Side-chain changes in a minibinder against a DUF4176 protein

The target was a DUF4176 domain-containing protein from Bacillales.

Target sequence: MEQHEQTEQKLLPIGSVVKFKDWDQTLMIYGRMQNDSKTLKRWDYVACFYPHGNLTADSNIFFNHKDISEIVFTGYVNEDEIAFRDALLEGIAKADQMAAAGSGTDHS

Starting binder sequence: MFELLKEFYKIIAMGLKKQMKSGKGASRKELNEFRKKFEELMREGDEEEVKKYVKLVKKKVKN

Structure prediction before any mutation:
């Protein structure tokens, strides 16, 4: 029961600063649950290099929570952030349910 | 110099994306070393040396 709740991924707030394994440059998360427009693949995060920021459109890095090896700083959380995160996770869960139903019609 | 910073980190992002997507191209360790050297050259302030290094790294990352 509790382990099913553990499968819901907790999204870091924007402004969080993270590191990847074997990578010295910190990254700052500025977007969450974004699709790559070319592949339509959804990523948990998009980030820029810290402290340089979003220097160019080509400098963004899309990745998933599992790619994070260290959370250096957790971003600012207030009531607005919590409300948006809850809405976002709810929308993703609904979209995933619809996608599973649409693509997996044969098994149901 | 700011334009060189933008160009360099565009190249680094390209290399990191390729490495993360396929594991090919420059390793993360190599990309880290490129970044460290670039930052050292930027601090030294010799724009021509920075330009030369950016071109070198671009070549190594592009495959």
């Amino acid at each position: 029961m509790e382990q099913h709740e553990q499968t819901e991924q907790k999204l870091l707030p924007i402004g969080s600063v993270v590191k990847f394994k074997d990578w010295d440059q910190t990254l700052m998360i500025y977007g969450r649950m974004q699709n790559d427009s070319k592949t339509l693949k959804r990523w948990d995060y998009v980030a820029c290099f810290y402290p340089h920021g979003n220097l160019t459109a080509d400098s963004n890095i899309f990745f998933n929570h599992k790619d994070i090896s260290e959370i250096v700083f957790t971003g600012y959380v207030n009531e607005d952030e919590i409300a948006f995160r809850d809405a976002l996770l709810e929308g993703i869960a609904k979209a995933d349910q619809m996608a599973a139903a649409g693509s997996g019609t044969d098994h149901s | 110099m700011f334009e060189l910073l933008k160009e360099f980190y565009k190249i680094i992002a390209m290399g990191l994306k390729k490495q993360m997507k396929s594991g090919k191209g420059a390793s993360r360790k190599e990309l880290n070393e490129f970044r460290k050297k670039f930052e050292e050259l930027m601090r030294e302030g010799d724009e021509e040396e920075v330009k030369k290094y950016v071109k070198l790294v671009k070549k190594k990352v592009k495959n």

All structures and shifts in binding were predicted, and none was measured.

The first variant, binder Lys6 to Ile with Lys10 to Arg, was predicted to preserve affinity. Arg10 kept the lysine's salt bridge to target Asp58, as expected of another positive side chain. Ile6 only grazed target Leu55, where Lys6 had rested, and binder Phe2 lost contact with that leucine. The starting design remained the baseline, the best design so far and the one on which the next variant was built.

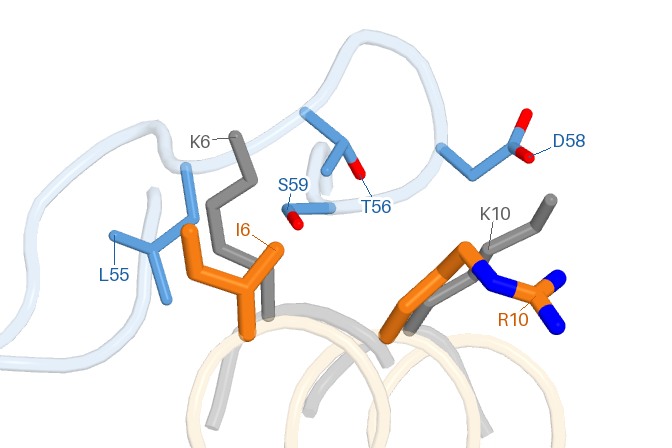
Binder Lys6 to Ile and Lys10 to Arg, with old side chains gray, new ones orange, and target Leu55, Thr56, Asp58 and Ser59 blue. Only one of the repeated predictions is pictured each time, with dashes for its possible hydrogen bonds; the description keeps to bonds found in a majority of the models.

With Lys17 to Arg and Arg35 to Trp introduced, predicted affinity rose. On the binder's second helix, Arg35 had hydrogen-bonded to target Gln25, whereas Trp35 lay against target Trp23, Gln25, Phe49 and His52. On the first helix, Arg17 kept the backbone hydrogen bonds to target Asp58 and Asn60 but lost the lysine's other contacts. A broad ring among aromatic neighbors seemed the likelier source of the gain, though neither change was tried alone. Both entered the baseline.

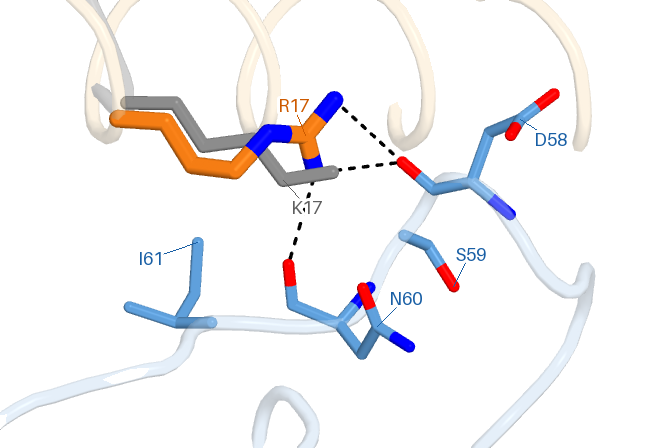
Binder Lys17 to Arg beside target Asp58, Asn60 and Ile61.

Predicted affinity after Lys10 to Tyr, Ile12 to Leu, Ala13 to Leu and Glu39 to Val stood far below that of the baseline. The binder could not be placed reliably, so its new contacts were unknown. Tyr10 removed the charge that had paired with target Asp58, and Leu13 may have crowded the alanine's place against target Phe49 and Ser59. None of the changes was kept.

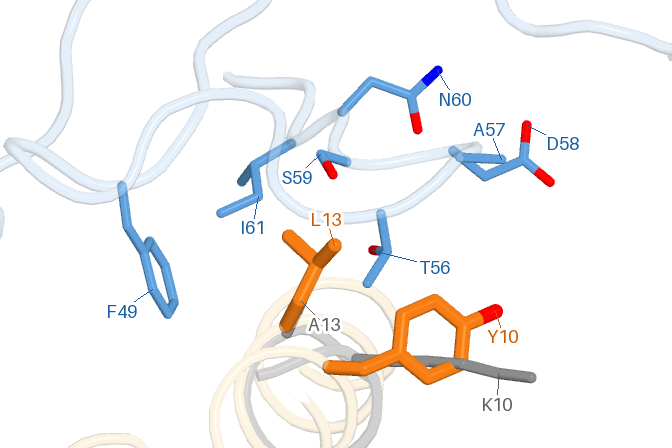
Binder Ala13 to Leu and Lys10 to Tyr near target Phe49, Asp58 and Ser59.

The variant with Leu5 to Tyr, Tyr9 to Phe and Lys21 to Arg, all on the first helix, was predicted to enhance affinity. Leu5 had only brushed target Leu55, while Tyr5 reached target His52. Phe9 gave up a hydrogen bond to that histidine but sat against target Phe49, His52 and Leu55, a setting suited to a nonpolar ring. Arg21 met target Trp43 and bonded to the backbone of target Phe62, where the lysine had found no lasting partner. Any of these could have helped, and all joined the baseline.

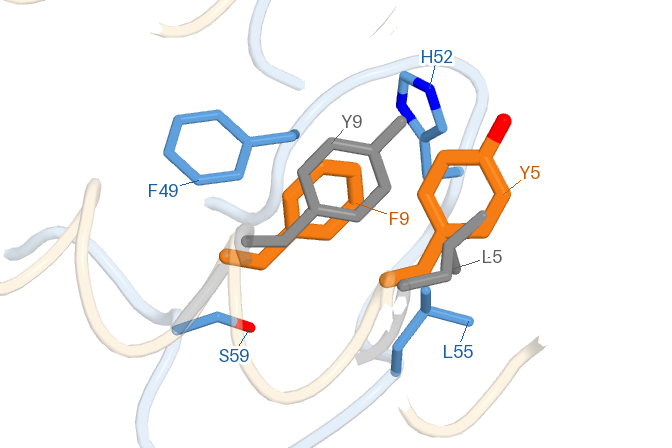
Binder Tyr9 to Phe and Leu5 to Tyr near target Phe49, His52 and Leu55.

With Lys6 to Ile and Arg28 to Ile introduced, computed affinity fell sharply, and the baseline stayed. Ile28 touched target Asp22 and Trp23 but could not replace the arginine's hydrogen bond to the backbone of target Lys21. Nearby, binder Leu31 and Asn32 also lost contacts with that loop. Since Ile6 had appeared in a neutral variant and only skimmed the target, position 28 was the more probable cause.

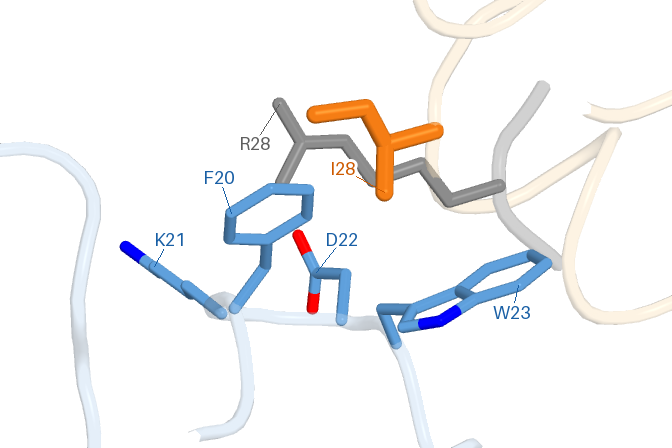
Binder Arg28 to Ile beside target Lys21, Asp22 and Trp23.

Modelled affinity after Phe9 to Met, Ala13 to Lys, Arg21 to Lys and Arg28 to Pro stood far below the baseline's, and no dependable complex emerged. Proline may have distorted the second helix while removing the arginine's hydrogen bond. Lys13 also put a long, charged side chain where a methyl group had met target Phe49. The variant was dropped.

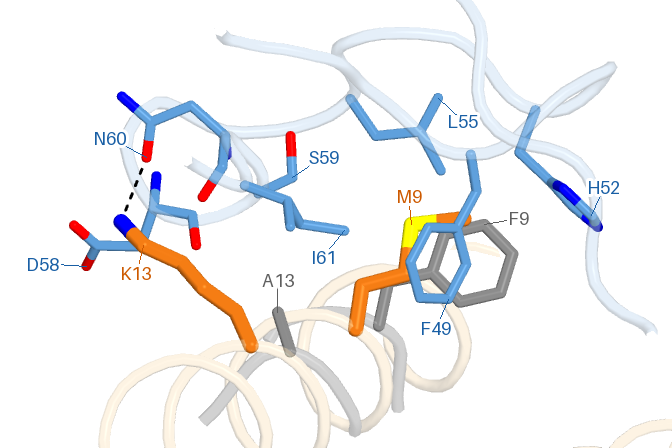
Binder Ala13 to Lys and Phe9 to Met near target Phe49, His52 and Ser59.

The variant with Lys6 to Met, Arg21 to Val and Trp35 to Ile was predicted to lower affinity greatly and was set aside. Met6 rested on target Thr56, but Val21 lost the arginine's hold on target Trp43 and Phe62. Ile35 still met target Trp23 and Gln25 without extending to Phe49 or His52. Shorter reach at binder positions 21 and 35 plausibly outweighed the contacts gained elsewhere.

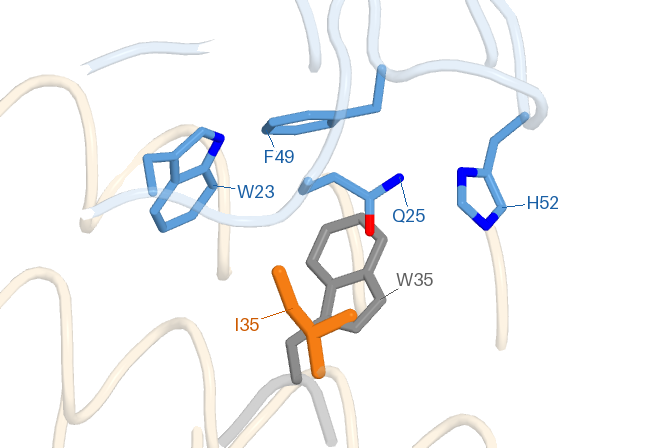
Binder Trp35 to Ile among target Trp23, Gln25, Phe49 and His52.

With Phe9 to Ser, Lys10 to Tyr, Ala13 to Ser and Arg21 to Val introduced, predicted affinity dropped steeply. Ser9 no longer reached target His52 or Leu55, and Ser13 left target Phe49, suggesting that small polar groups covered this patch poorly. Tyr10 touched target Asp58 without a salt bridge, and Val21 met target Thr39 and Trp43 without the arginine's backbone bond. The baseline was retained.

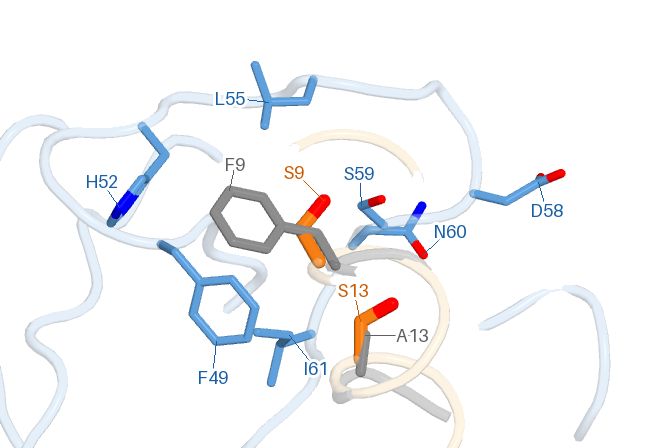
Binder Ala13 to Ser and Phe9 to Ser near target Phe49, His52, Leu55 and Ser59.

Computed affinity after Met20 to Lys, Arg21 to Lys and Arg28 to Pro lay far below that of the baseline, which was kept. The binding arrangement was too uncertain to read. Binder Met20 had rested against target Phe20 and Asp67, and lysine might have suited the acid but not the ring. The proline offered another explanation.

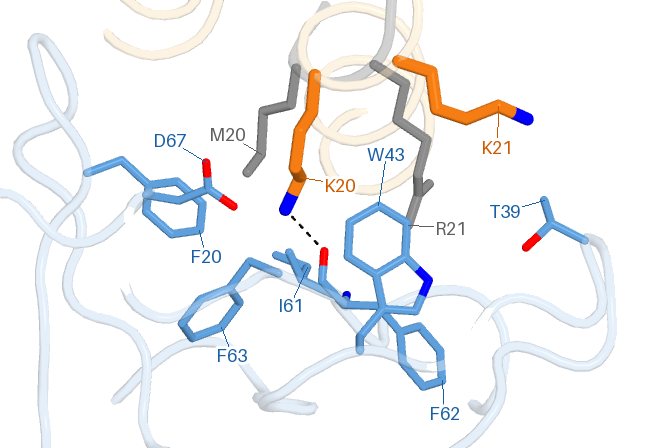
Binder Met20 to Lys and Arg21 to Lys near target Phe20, Trp43, Phe62 and Asp67.

The variant with Phe9 to Tyr, Arg28 to Pro and Leu31 to Ala was predicted to weaken binding greatly, gave no trustworthy placement and was discarded. Tyr9 had been compatible with the earlier complexes, so suspicion fell on the second helix, where Arg28 and Leu31 had held the target loop from Lys21 to Trp23.

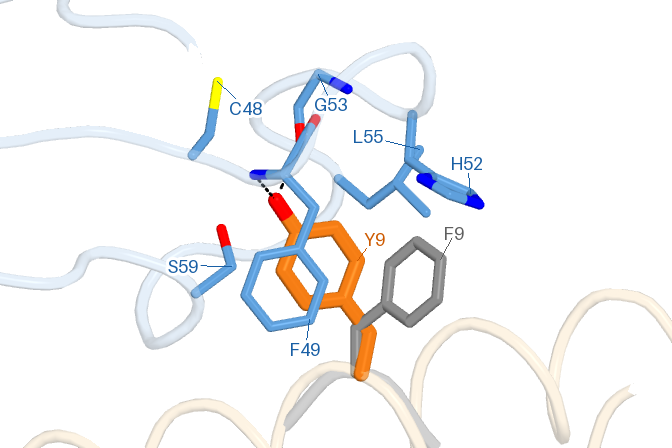
Binder Phe9 to Tyr beside target Phe49, His52 and Leu55.

With Leu16 to Met, Asn32 to Ser and Trp35 to Leu introduced, modelled affinity fell a long way. Met16 preserved the contacts with target Phe20, Trp23 and Ile61. The shorter Ser32, however, lost the hydrogen bonds to the backbone of target Asp22 and Asp24, and Leu35 fell short of target Phe49 and His52. These losses probably mattered most, and nothing was carried forward.

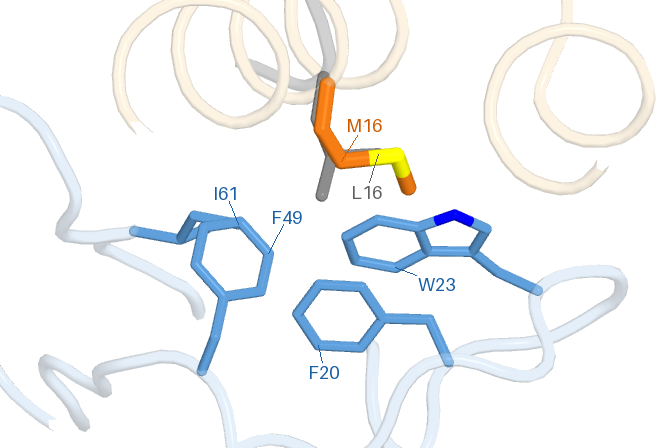
Binder Leu16 to Met among target Phe20, Trp23, Phe49 and Ile61.

Predicted affinity after Arg21 to Lys, Trp35 to Arg and Glu47 to Lys stood far below the baseline's, so the variant was dropped. No reliable structure explained the result. Binder Glu47, on the third helix, had made no lasting target contact, which pointed tentatively to the reversions at 21 and 35, one of which removed the large ring from the target's aromatic patch.

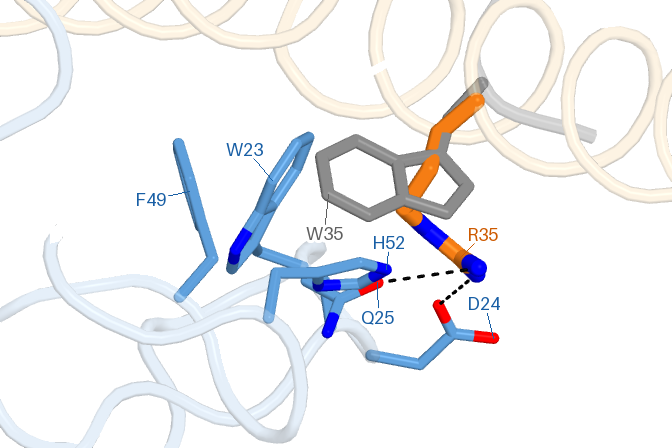
Binder Trp35 to Arg near target Trp23, Gln25, Phe49 and His52.

The variant with Arg21 to Ile, Arg28 to Asp and Leu31 to Tyr was computed to be strongly affinity-lowering and was not kept. Its position on the target was unresolved. Asp28 may have been repelled by target Asp22, Tyr31 may have been too bulky beside target Trp23, and isoleucine could not offer Arg21's hydrogen bond.

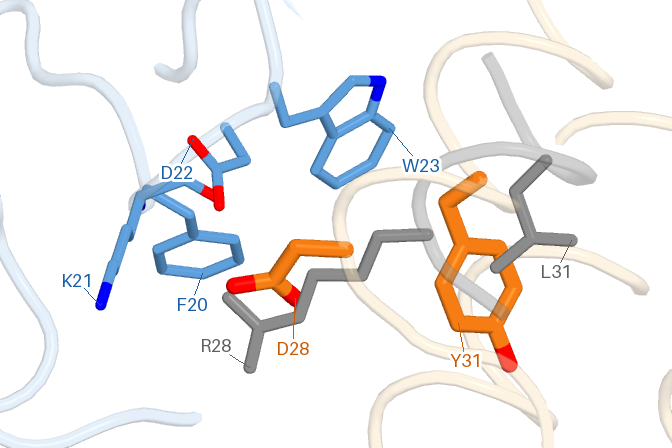
Binder Arg28 to Asp and Leu31 to Tyr beside target Lys21, Asp22 and Trp23.

With Ile12 to Lys, Ala13 to Ile and Met20 to Asn introduced, predicted affinity fell heavily, leaving the baseline in place. Lys12 gained a hydrogen bond to target Gln25 but brought a charge against target Trp23 and Phe49. Ile13 kept the alanine's partners, while Asn20 exchanged contact with target Phe20 and Asp67 for a bond to the backbone of target Phe62. The new polar bonds apparently did not repay the loss of nonpolar cover.

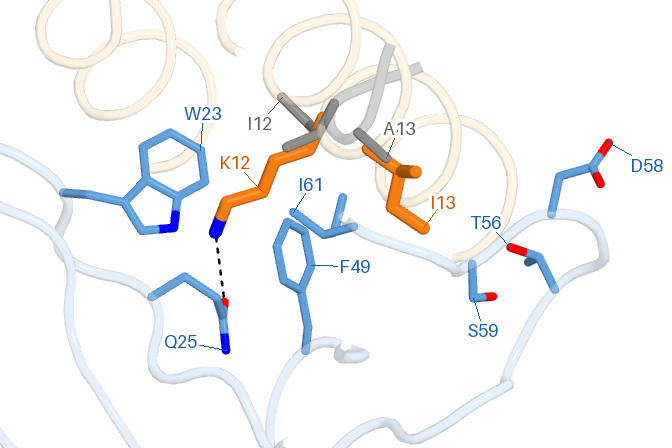
Binder Ala13 to Ile and Ile12 to Lys near target Trp23, Gln25, Phe49 and Ser59.

Modelled affinity after Arg17 to Lys and Leu31 to Asp stood far below the baseline's, and neither change was adopted. Lys17, the starting residue, retained the backbone bonds to target Asp58 and Asn60. Asp31 still touched target Trp23, but binder Arg28 lost its bond to the same loop. A carboxylate against an aromatic ring in an already acidic loop seemed the likelier liability.

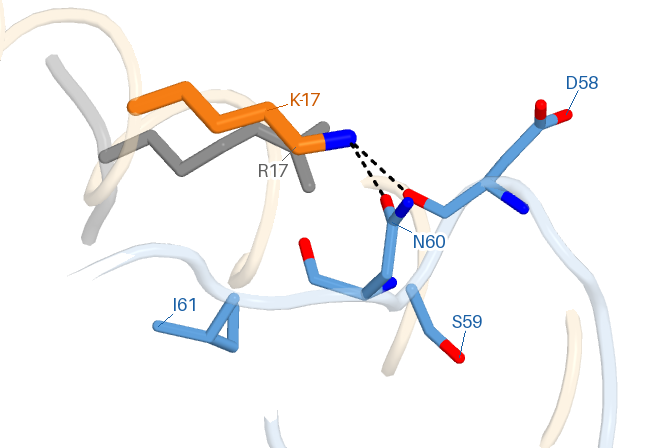
Binder Arg17 to Lys beside target Asp58, Ser59 and Asn60.

The variant with Met20 to Phe and Trp35 to Tyr was predicted to lower affinity. The new phenylalanine added target Ile61 and Phe63 to the methionine's partners, but binder Leu16 parted from target Phe20, and binder Arg21 from target Trp43. Tyr35 lost target His52 and the hydrogen bond to target Gln25. Crowding at position 20 or reduced reach at 35 could have been responsible. The baseline held.

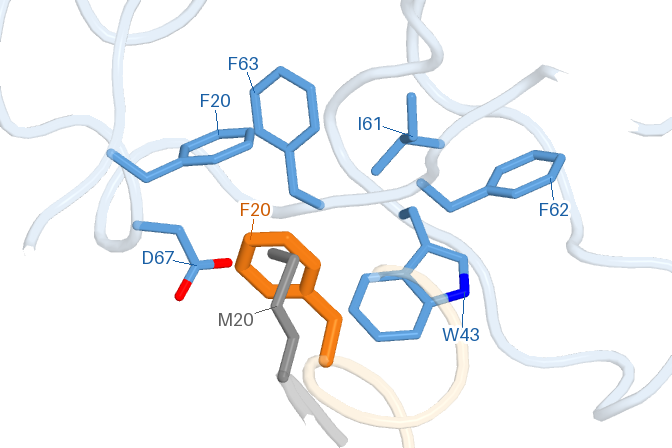
Binder Met20 to Phe among target Phe20, Ile61, Phe63 and Asp67.

With Met20 to Val and Asn32 to Arg introduced, computed affinity dropped sharply, and both were rejected. Val20 kept target Phe20 but lost target Asp67. Arg32 formed a salt bridge with target Asp24 at the cost of the asparagine's backbone bonds to target Asp22 and Asp24. Those bonds may have been worth more than the charge pair, although the valine could also have contributed.

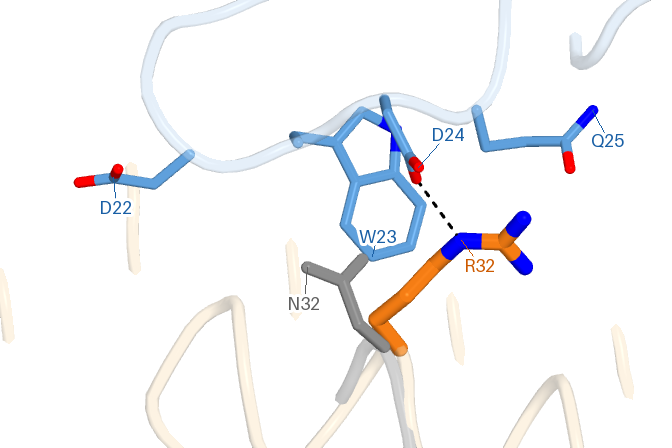
Binder Asn32 to Arg beside target Asp22, Trp23 and Asp24.

Predicted affinity after Phe2 to Leu, Ser22 to Thr, Lys29 to Asp and Lys58 to Glu stood above that of the baseline. Leu2 settled against target Leu55, whereas Phe2 in the baseline had lacked a stable contact. Binder Lys6 also closed on target Leu55 and Thr56, while binder Ile12 left target Trp23. The other changed residues had no persistent partner on the target, so contacts could not explain any part they played. All four changes passed into the baseline.

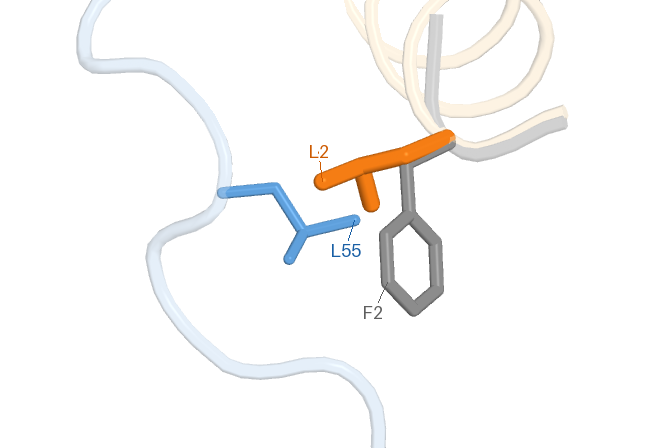
Binder Phe2 to Leu beside target Leu55.

The variant with Lys6 to Asn, Ala13 to Phe, Asn32 to Arg and Trp35 to Ser was predicted to reduce affinity greatly and was not kept. The binder shifted on the target, with Asn6 bonding to target Gly53 and Ser59, and Phe13 reaching target Phe20, Leu27, Phe49 and Ile61. However, Ser35 made no lasting contact, Arg32 again lost the backbone bonds, and binder Leu2 and Phe9 left target Leu55. The new contacts seemingly came at the expense of more valuable ones.

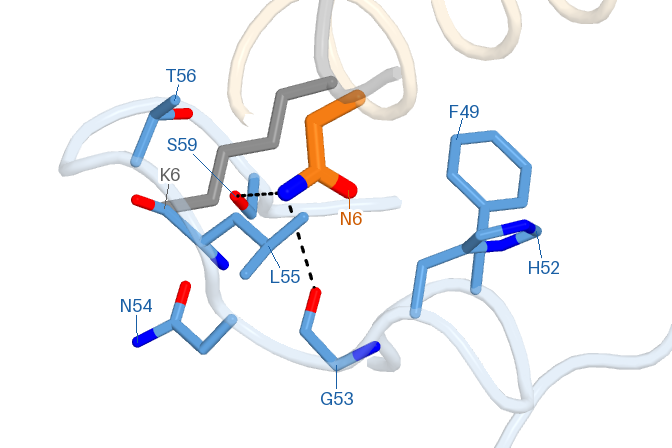
Binder Lys6 to Asn near target Gly53, Leu55 and Ser59, with the old binder overlaid on the new pose.

The best design overall combined Phe2 to Leu, Leu5 to Tyr, Tyr9 to Phe, Lys17 to Arg, Lys21 to Arg, Ser22 to Thr, Lys29 to Asp, Arg35 to Trp and Lys58 to Glu. Its predicted binding was far better than that of the starting design, and its interface was modelled with confidence.

Final binder sequence: MLELYKEFFKIIAMGLRKQMRTGKGASRDELNEFWKKFEELMREGDEEEVKKYVKLVEKKVKN

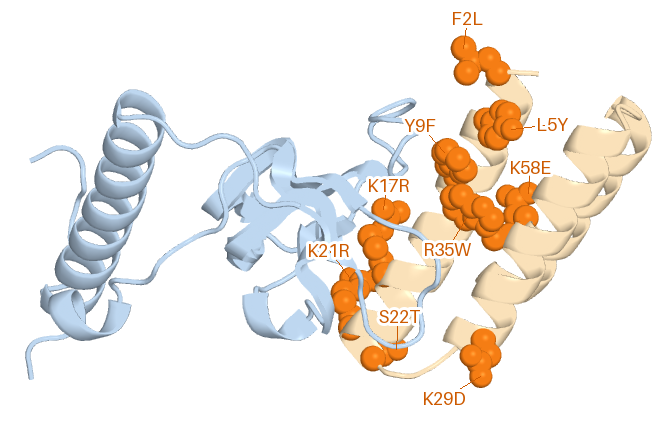
The final complex, with the target pale blue, the binder pale orange and side chains that differ from the start as orange spheres.

The predictions favored a nonpolar center on the binder, although changes always came in groups and each position's preference remained an inference. Trp35 spanned target Trp23, Gln25, Phe49 and His52, and every variant that replaced it fared worse. Phe9, Ile12 and a small Ala13 covered target Phe49, Leu16 and Met20 covered target Phe20, and Leu31 met target Trp23. Near the start of the first helix, Leu2 and Tyr5 extended this cover over target Leu55 and His52.

Around that center, the predictions favored side chains able to hydrogen-bond to the target's backbone: Arg17 to target Asp58 and Asn60, Arg28 to target Lys21, and Asn32 to target Asp22 and Asp24. They also favored Arg21 against target Trp43 and a positive residue at binder position 10 beside target Asp58. They went against variants that put charge at binder positions 12, 13, 20 or 31, enlarged Ala13, shrank the rings at 9 or 35, or replaced Arg28 or Asn32, even when the replacement made new contacts of its own.